# A minibinder against a helical face of an acyltransferase

A tryptophan, with its broad indole ring, stood out on a helix near the N terminus of the target, an acyltransferase from Gammaproteobacteria. Leucines and other aromatic residues lay along the same helix, bordered by lysines and arginines. The binder was a 74-residue helical miniprotein. All structures and binding effects described here were computed, not measured.

Target sequence: MIRKFYYILRSKLFIWNVRRKKGIVGCGAILNNGNYISPHNITIGKFCYIGPSASLYARGGIDIGDGTIIGPRVIIHTSNHDYNSTECVPYGHNYVHKKVTIGKAVWIGDSVIILPGSSIGDGCIISAGSVVRGNLEPYSIYSGNPAMLISKRKNSNDFEINVKDENFYLKRKL

Starting binder: SDELEEEVKEEMKELFKKLDPDFNPDSVRAVISGMSPEEKRLMLEMLQEAPGDSSVMQLFKNILKQELEEDEDN

A model of the two together, with the target as the first chain:
Amino acid sequence: MIRKFYYILRSKLFIWNVRRKKGIVGCGAILNNGNYISPHNITIGKFCYIGPSASLYARGGIDIGDGTIIGPRVIIHTSNHDYNSTECVPYGHNYVHKKVTIGKAVWIGDSVIILPGSSIGDGCIISAGSVVRGNLEPYSIYSGNPAMLISKRKNSNDFEINVKDENFYLKRKL
Amino acid sequence: SDELEEEVKEEMKELFKKLDPDFNPDSVRAVISGMSPEEKRLMLEMLQEAPGDSSVMQLFKNILKQELEEDEDN
Repeated sequence: MIRKFYYILRSKLFIWNVRRKKGIVGCGAILNNGNYISPHNITIGKFCYIGPSASLYARGGIDIGDGTIIGPRVIIHTSNHDYNSTECVPYGHNYVHKKVTIGKAVWIGDSVIILPGSSIGDGCIISAGSVVRGNLEPYSIYSGNPAMLISKRKNSNDFEINVKDENFYLKRKL
Repeated sequence: SDELEEEVKEEMKELFKKLDPDFNPDSVRAVISGMSPEEKRLMLEMLQEAPGDSSVMQLFKNILKQELEEDEDN
């Protein structure tokens, strides 16, 4: 009983902290302990779950669509050093910021790393331990470093309908 | 918006109301002692803004204040 109460209270703490720092967190979301850096650049949709020990480095912006579930220990980077600069080594003094966009109803597995400028389409599954870069097509399963297409999700038409109707896992449990 | 803020505040009030009948002071101390100093500070700040006068919420605030003073002394 007390542990369930504590987890609920802790989620409200992290939601409150992101919102007071001008970030956006939609209704029904659950945020666990983690690093929410530059929260004013974070948009988390309705009924999202952010797993424990996640790190959202949002200097370049992070948008997470409704119903997305992010596993524990996921890392999202939105900034990189300017390694093309010739002023010094191994990289220059400036930063390059590139927004990360995660679609609706995405499942991101444990310990996934998402690199700056990545775009993950609606309804994707990203296997645990993957490193995501580039643009991932919707309703597909990706794995590896770099994450590569494994297959299209079976019953993708049904999942598209569920996303459109907002039949999210977390909404049904609430 | 102000409407969303009020909804969150009401959820906090209801959450603490549900806990009151089964609450154990030792359980509160155990939960709080597992928090980092930063988490304790943020929790106290949030609870001080929350509406309501639940005895359980006041117990949380008091233990948080006590533990934060001990953390500063160490």

At the start, the binder's first helix lay against target F5, I8, L9 and K12, and its second against I2 and Y6. Its third helix met target L9, L13, R20 and the tryptophan, W16. Each step altered the best design so far, and every change refers to the binder.

## L15R+E45H

The model suggested that L15R+E45H left affinity far lower than before. No reliable complex emerged. Binder L15 had rested on target F5, I8 and L9, while E45 had touched W16 and formed a salt bridge with R20. Charge in a nonpolar patch and the loss of an acid were both plausible costs, but could not be separated.

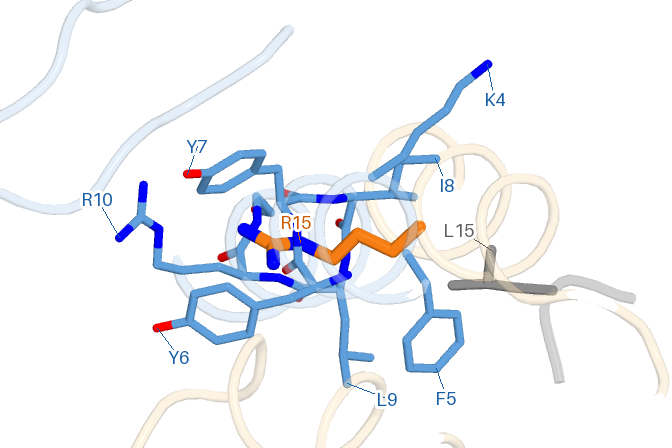
L15R near target F5, I8 and L9, with the variant laid onto the earlier pose (old side chain gray, new one orange, target residues blue). Each close-up shows one of several predicted models, with close polar atoms joined by dashes; the discussion ignores those that don't recur across predictions.

## M46E

Upon M46E, the complex was predicted to form much less readily. Methionine had spanned target L13 and W16, and with glutamate no dependable binding mode was found. Burying a carboxylate against these side chains would probably cost hydration with little in return.

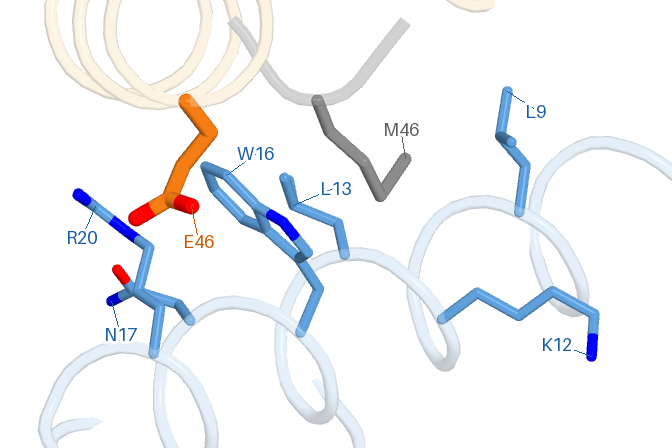
M46E near target L13 and W16, with the variant laid onto the earlier pose.

## L15F

The predicted effect of L15F on affinity was detrimental. The ring kept leucine's contacts with target F5, I8 and L9 and also reached K12. However, binder E11 lost its salt bridge to K12, and E49 its hydrogen bond to W16. Despite new contacts elsewhere, the extra bulk may have disturbed the fit.

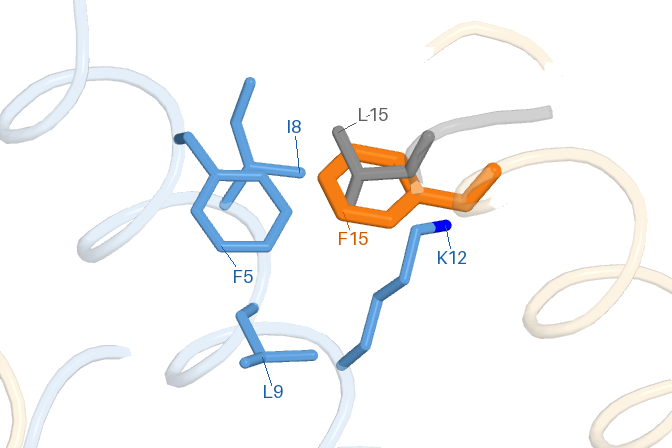
L15F beside target F5, I8, L9 and K12.

## F23L

According to the model, F23L strengthened the interface. This loop position had leaned on target I2, which leucine only grazed, and binder E49 lost its hydrogen bond to target W16. The contacts did not explain the gain. F23L was carried forward.

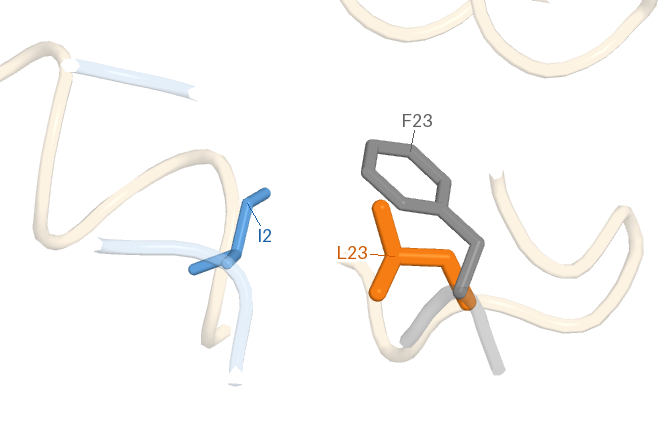
F23L beside target I2.

## L15F+M46S

The model suggested that L15F+M46S lowered affinity sharply. Binder L15 had covered target F5, I8, L9 and K12, and M46 had covered L13 and W16, but the variant could not be placed with confidence. L15F alone had been less damaging in the earlier background, which cast suspicion on the small, polar serine.

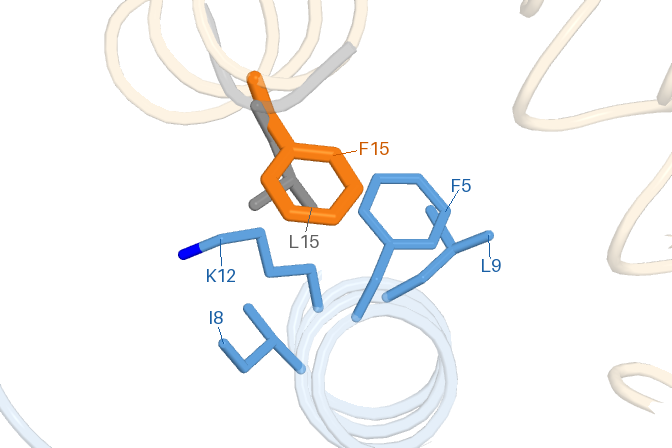
L15F near target F5, I8, L9 and K12, with the variant laid onto the earlier pose.

## S27V+L42A

With S27V+L42A, the modelled complex formed far less readily. Valine made fuller contact with target I2 than serine had. Binder L42 had lain against target L13 and N17, whereas alanine only brushed L13 and W16, and binder M35 also left target Y6. Lost cover over L13 was a plausible cause, though neither change was tested alone.

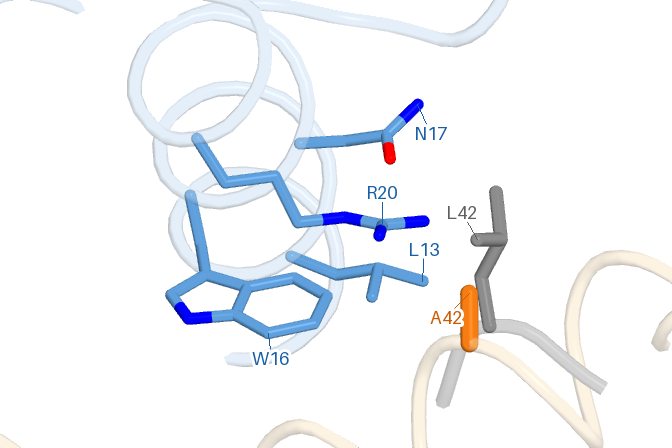
L42A beside target L13, W16 and N17.

## G34M+M43L

The expected effect of G34M+M43L on affinity was beneficial. Where glycine had offered no side chain, methionine reached target I2, R3 and Y6. Leucine at 43 preserved the contacts with target L9 and L13. Elsewhere, binder E39 took up contact with target Y6, and binder V31 shifted from Y6 to F5. The added nonpolar surface at 34 may have helped, but the credit belonged to the pair, and both were kept.

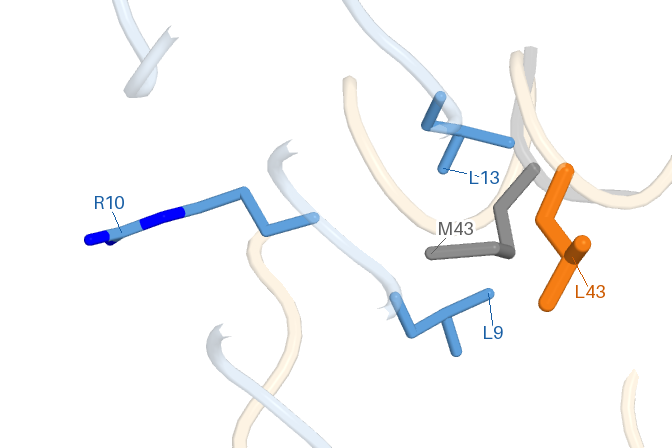
M43L beside target L9, R10 and L13.

## L42R+M46I

The model indicated that L42R+M46I greatly weakened the interface. Arginine made no lasting contact where leucine had met target L13, W16 and N17. Isoleucine at 46 held target W16 but no longer reached L13. Both positions thus let go of L13, and the positive charge probably suited this basic helix poorly.

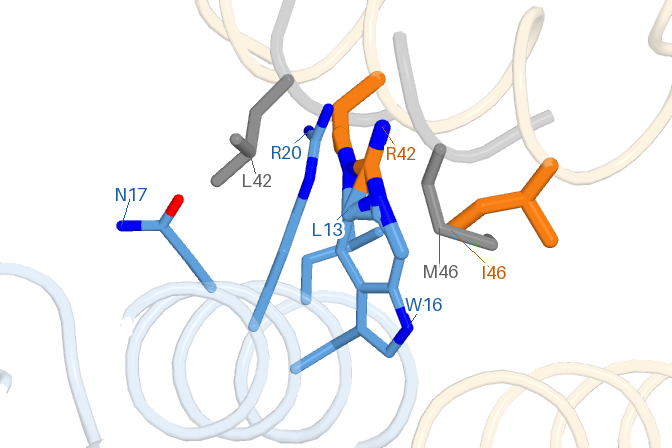
L42R+M46I near target L13, W16, N17 and R20.

## V31F+M35D

The model suggested that V31F+M35D left affinity much lower than before. Phenylalanine traded valine's contact with target F5 for I2, R3 and Y6, while binder M34 lost R3 and Y6. Aspartate replaced methionine's packing against target Y6 with a hydrogen bond and added a salt bridge to R10. The new polar bonds apparently did not make up for the disrupted packing.

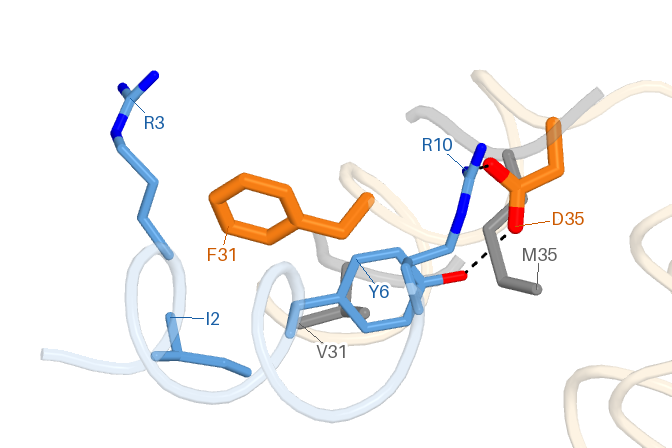
V31F+M35D near target I2, R3, Y6 and R10, with the old binder laid onto the new pose.

## S27I+A50M

Upon S27I+A50M, the complex was predicted to form more readily. Neither position touched the target consistently, before or after. Elsewhere, binder K9 gained contact with target W16, and binder F16 regained target L9. Any benefit was presumably indirect, perhaps through the binder's own packing. Both changes were retained.

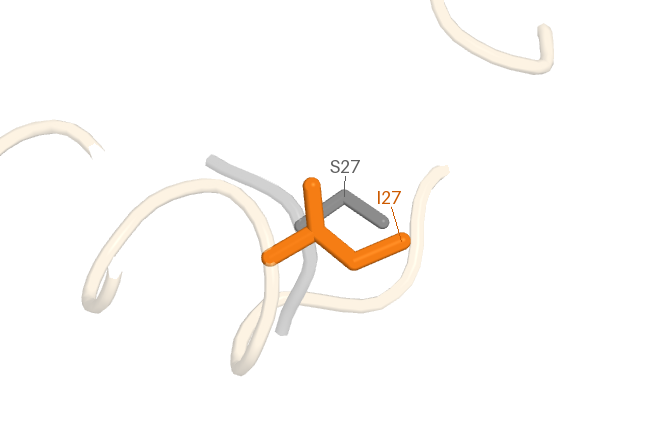
S27I, with no target residue close enough to be drawn.

## L4E+E72D

No appreciable effect on affinity was expected from L4E+E72D. Like leucine, glutamate at 4 lay against target R19 and made a backbone hydrogen bond to it, which may explain the tolerance. Position 72 stayed clear of the target. The changes were not adopted.

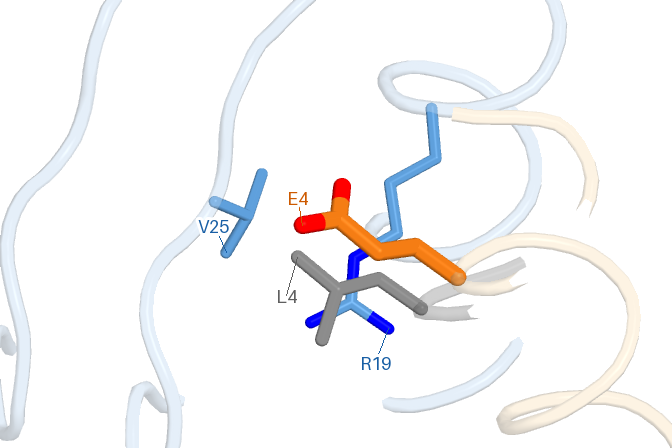
L4E beside target R19 and V25.

## V31I+S54A

In the model, V31I+S54A left the interface about as strong as before. Isoleucine kept valine's contact with target F5 and extended to I2, while position 54 remained outside the interface. The added contact brought no evident advantage, and the best design so far stood.

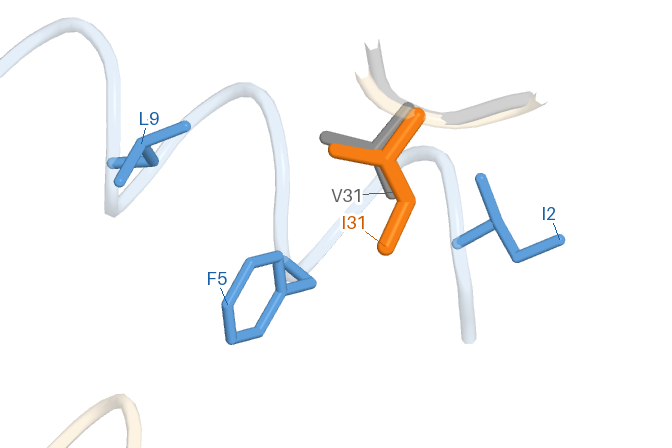
V31I beside target I2, F5 and L9.

## M34F+E39D

The model suggested that M34F+E39D left affinity roughly where it was. Phenylalanine covered target R3 and Y6 as methionine had, though without the backbone hydrogen bond to Y6. The shorter acid at 39 kept target F14 but lost R10 and all contact with Y6, including a hydrogen bond. These bonds seemed dispensable here, or their loss was offset. Neither change was kept.

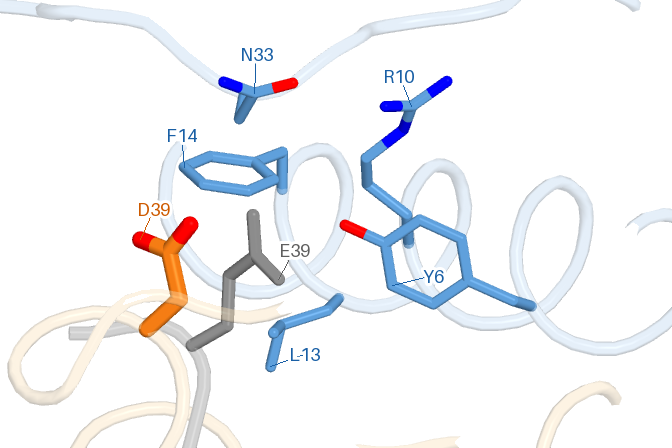
E39D near target Y6, R10 and F14.

## M34Q+E45T

With M34Q+E45T, the computed complex formed less readily. Glutamine still touched target Y6 but gave up R3 and the backbone hydrogen bond. Threonine at 45 lost the salt bridge to target R20 and only skimmed W16. Either a more polar residue at 34 or a shorter, uncharged one at 45 could have been responsible.

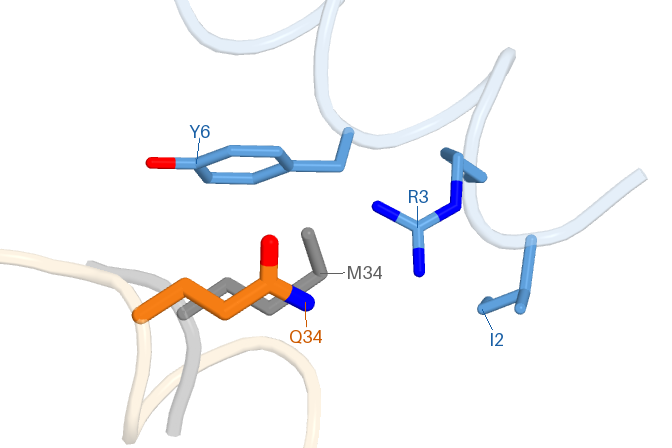
M34Q near target I2, R3 and Y6.

## E38M+F60L

The predicted effect of E38M+F60L on affinity was unfavorable. Methionine settled against target F14, which glutamate had hardly reached, but binder K9 lost target W16. Position 60 had no stable target contact with either side chain. The contacts offered little explanation, although shrinking F60 may have loosened the binder's core.

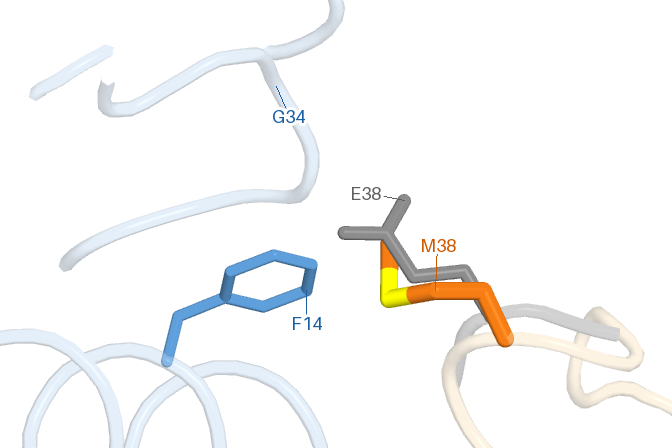
E38M beside target F14 and G34.

## E38D+M46A

The model indicated that E38D+M46A severely weakened the interface. No trustworthy complex was obtained. Binder E38 had only brushed target F14, whereas M46 had bridged L13 and W16. Truncating the methionine was the likelier cause, in keeping with the other replacements at 46.

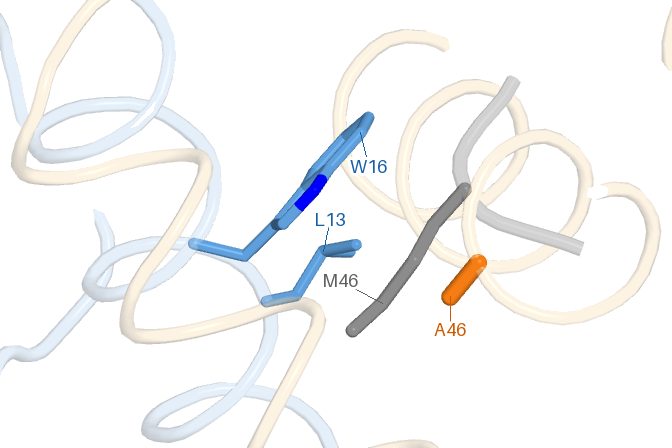
M46A near target L13 and W16, with the variant laid onto the earlier pose.

## L42Q

The model suggested that L42Q reduced affinity steeply. Leucine had sat firmly against target L13 and N17, but glutamine made only glancing contact with these and W16. A new salt bridge between binder E49 and target R20 did not compensate. This lone change pointed to a need for nonpolar bulk at 42, consistent with the alanine and arginine variants.

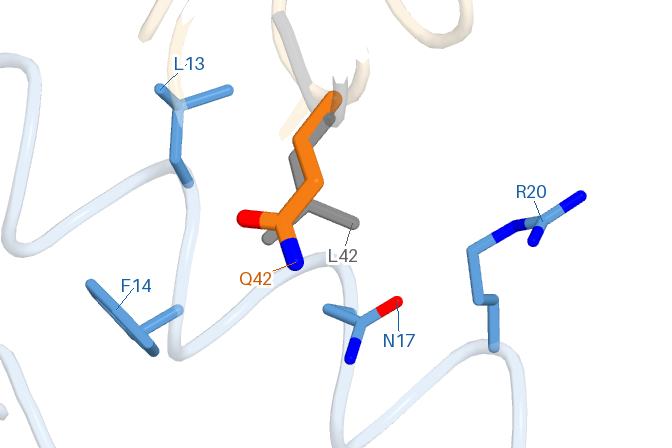
L42Q near target L13, F14, N17 and R20.

## What the target asked of a binder

The best design overall carried F23L+S27I+G34M+M43L+A50M. It was predicted to bind far better than the start, with a confidently modelled interface.

Final binder: SDELEEEVKEEMKELFKKLDPDLNPDIVRAVISMMSPEEKRLLLEMLQEMPGDSSVMQLFKNILKQELEEDEDN

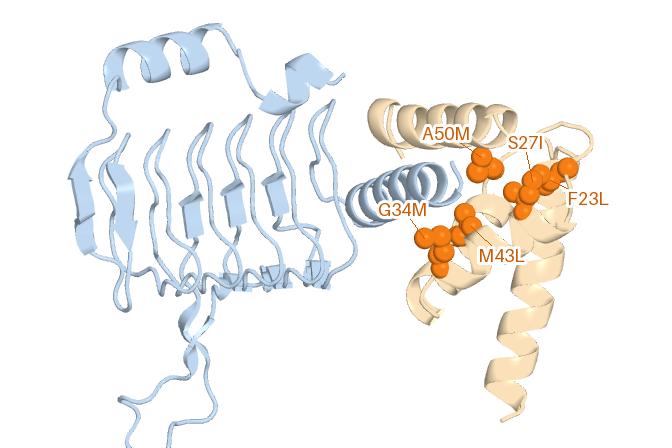
The final complex, with the target pale blue, the binder pale orange and the side chains that differ from the start as orange spheres.

Above all, the predictions favored nonpolar cover over target L13 and W16, supplied by binder L42 and M46. Every variant that replaced either fared far worse, and M46E and L42Q each did so alone. Binder M12, L15, F16 and L43 covered the adjoining patch around target F5 and L9, with leucine preferred to phenylalanine at 15.

Near target Y6, the favored designs had methionine or phenylalanine at binder position 34 and methionine at 35, with valine or isoleucine at 31 facing target F5. Binder E11 and E45 paired with target K12 and R20 at the margins. These preferences were less certain, resting on combined changes or on contacts alone.

The predictions argued against charged, polar or very small side chains in the nonpolar center, and against assuming that extra contacts meant tighter binding. They also favored changes with little or no direct contact, F23L and the pair S27I+A50M, so positions outside the interface deserved attention too.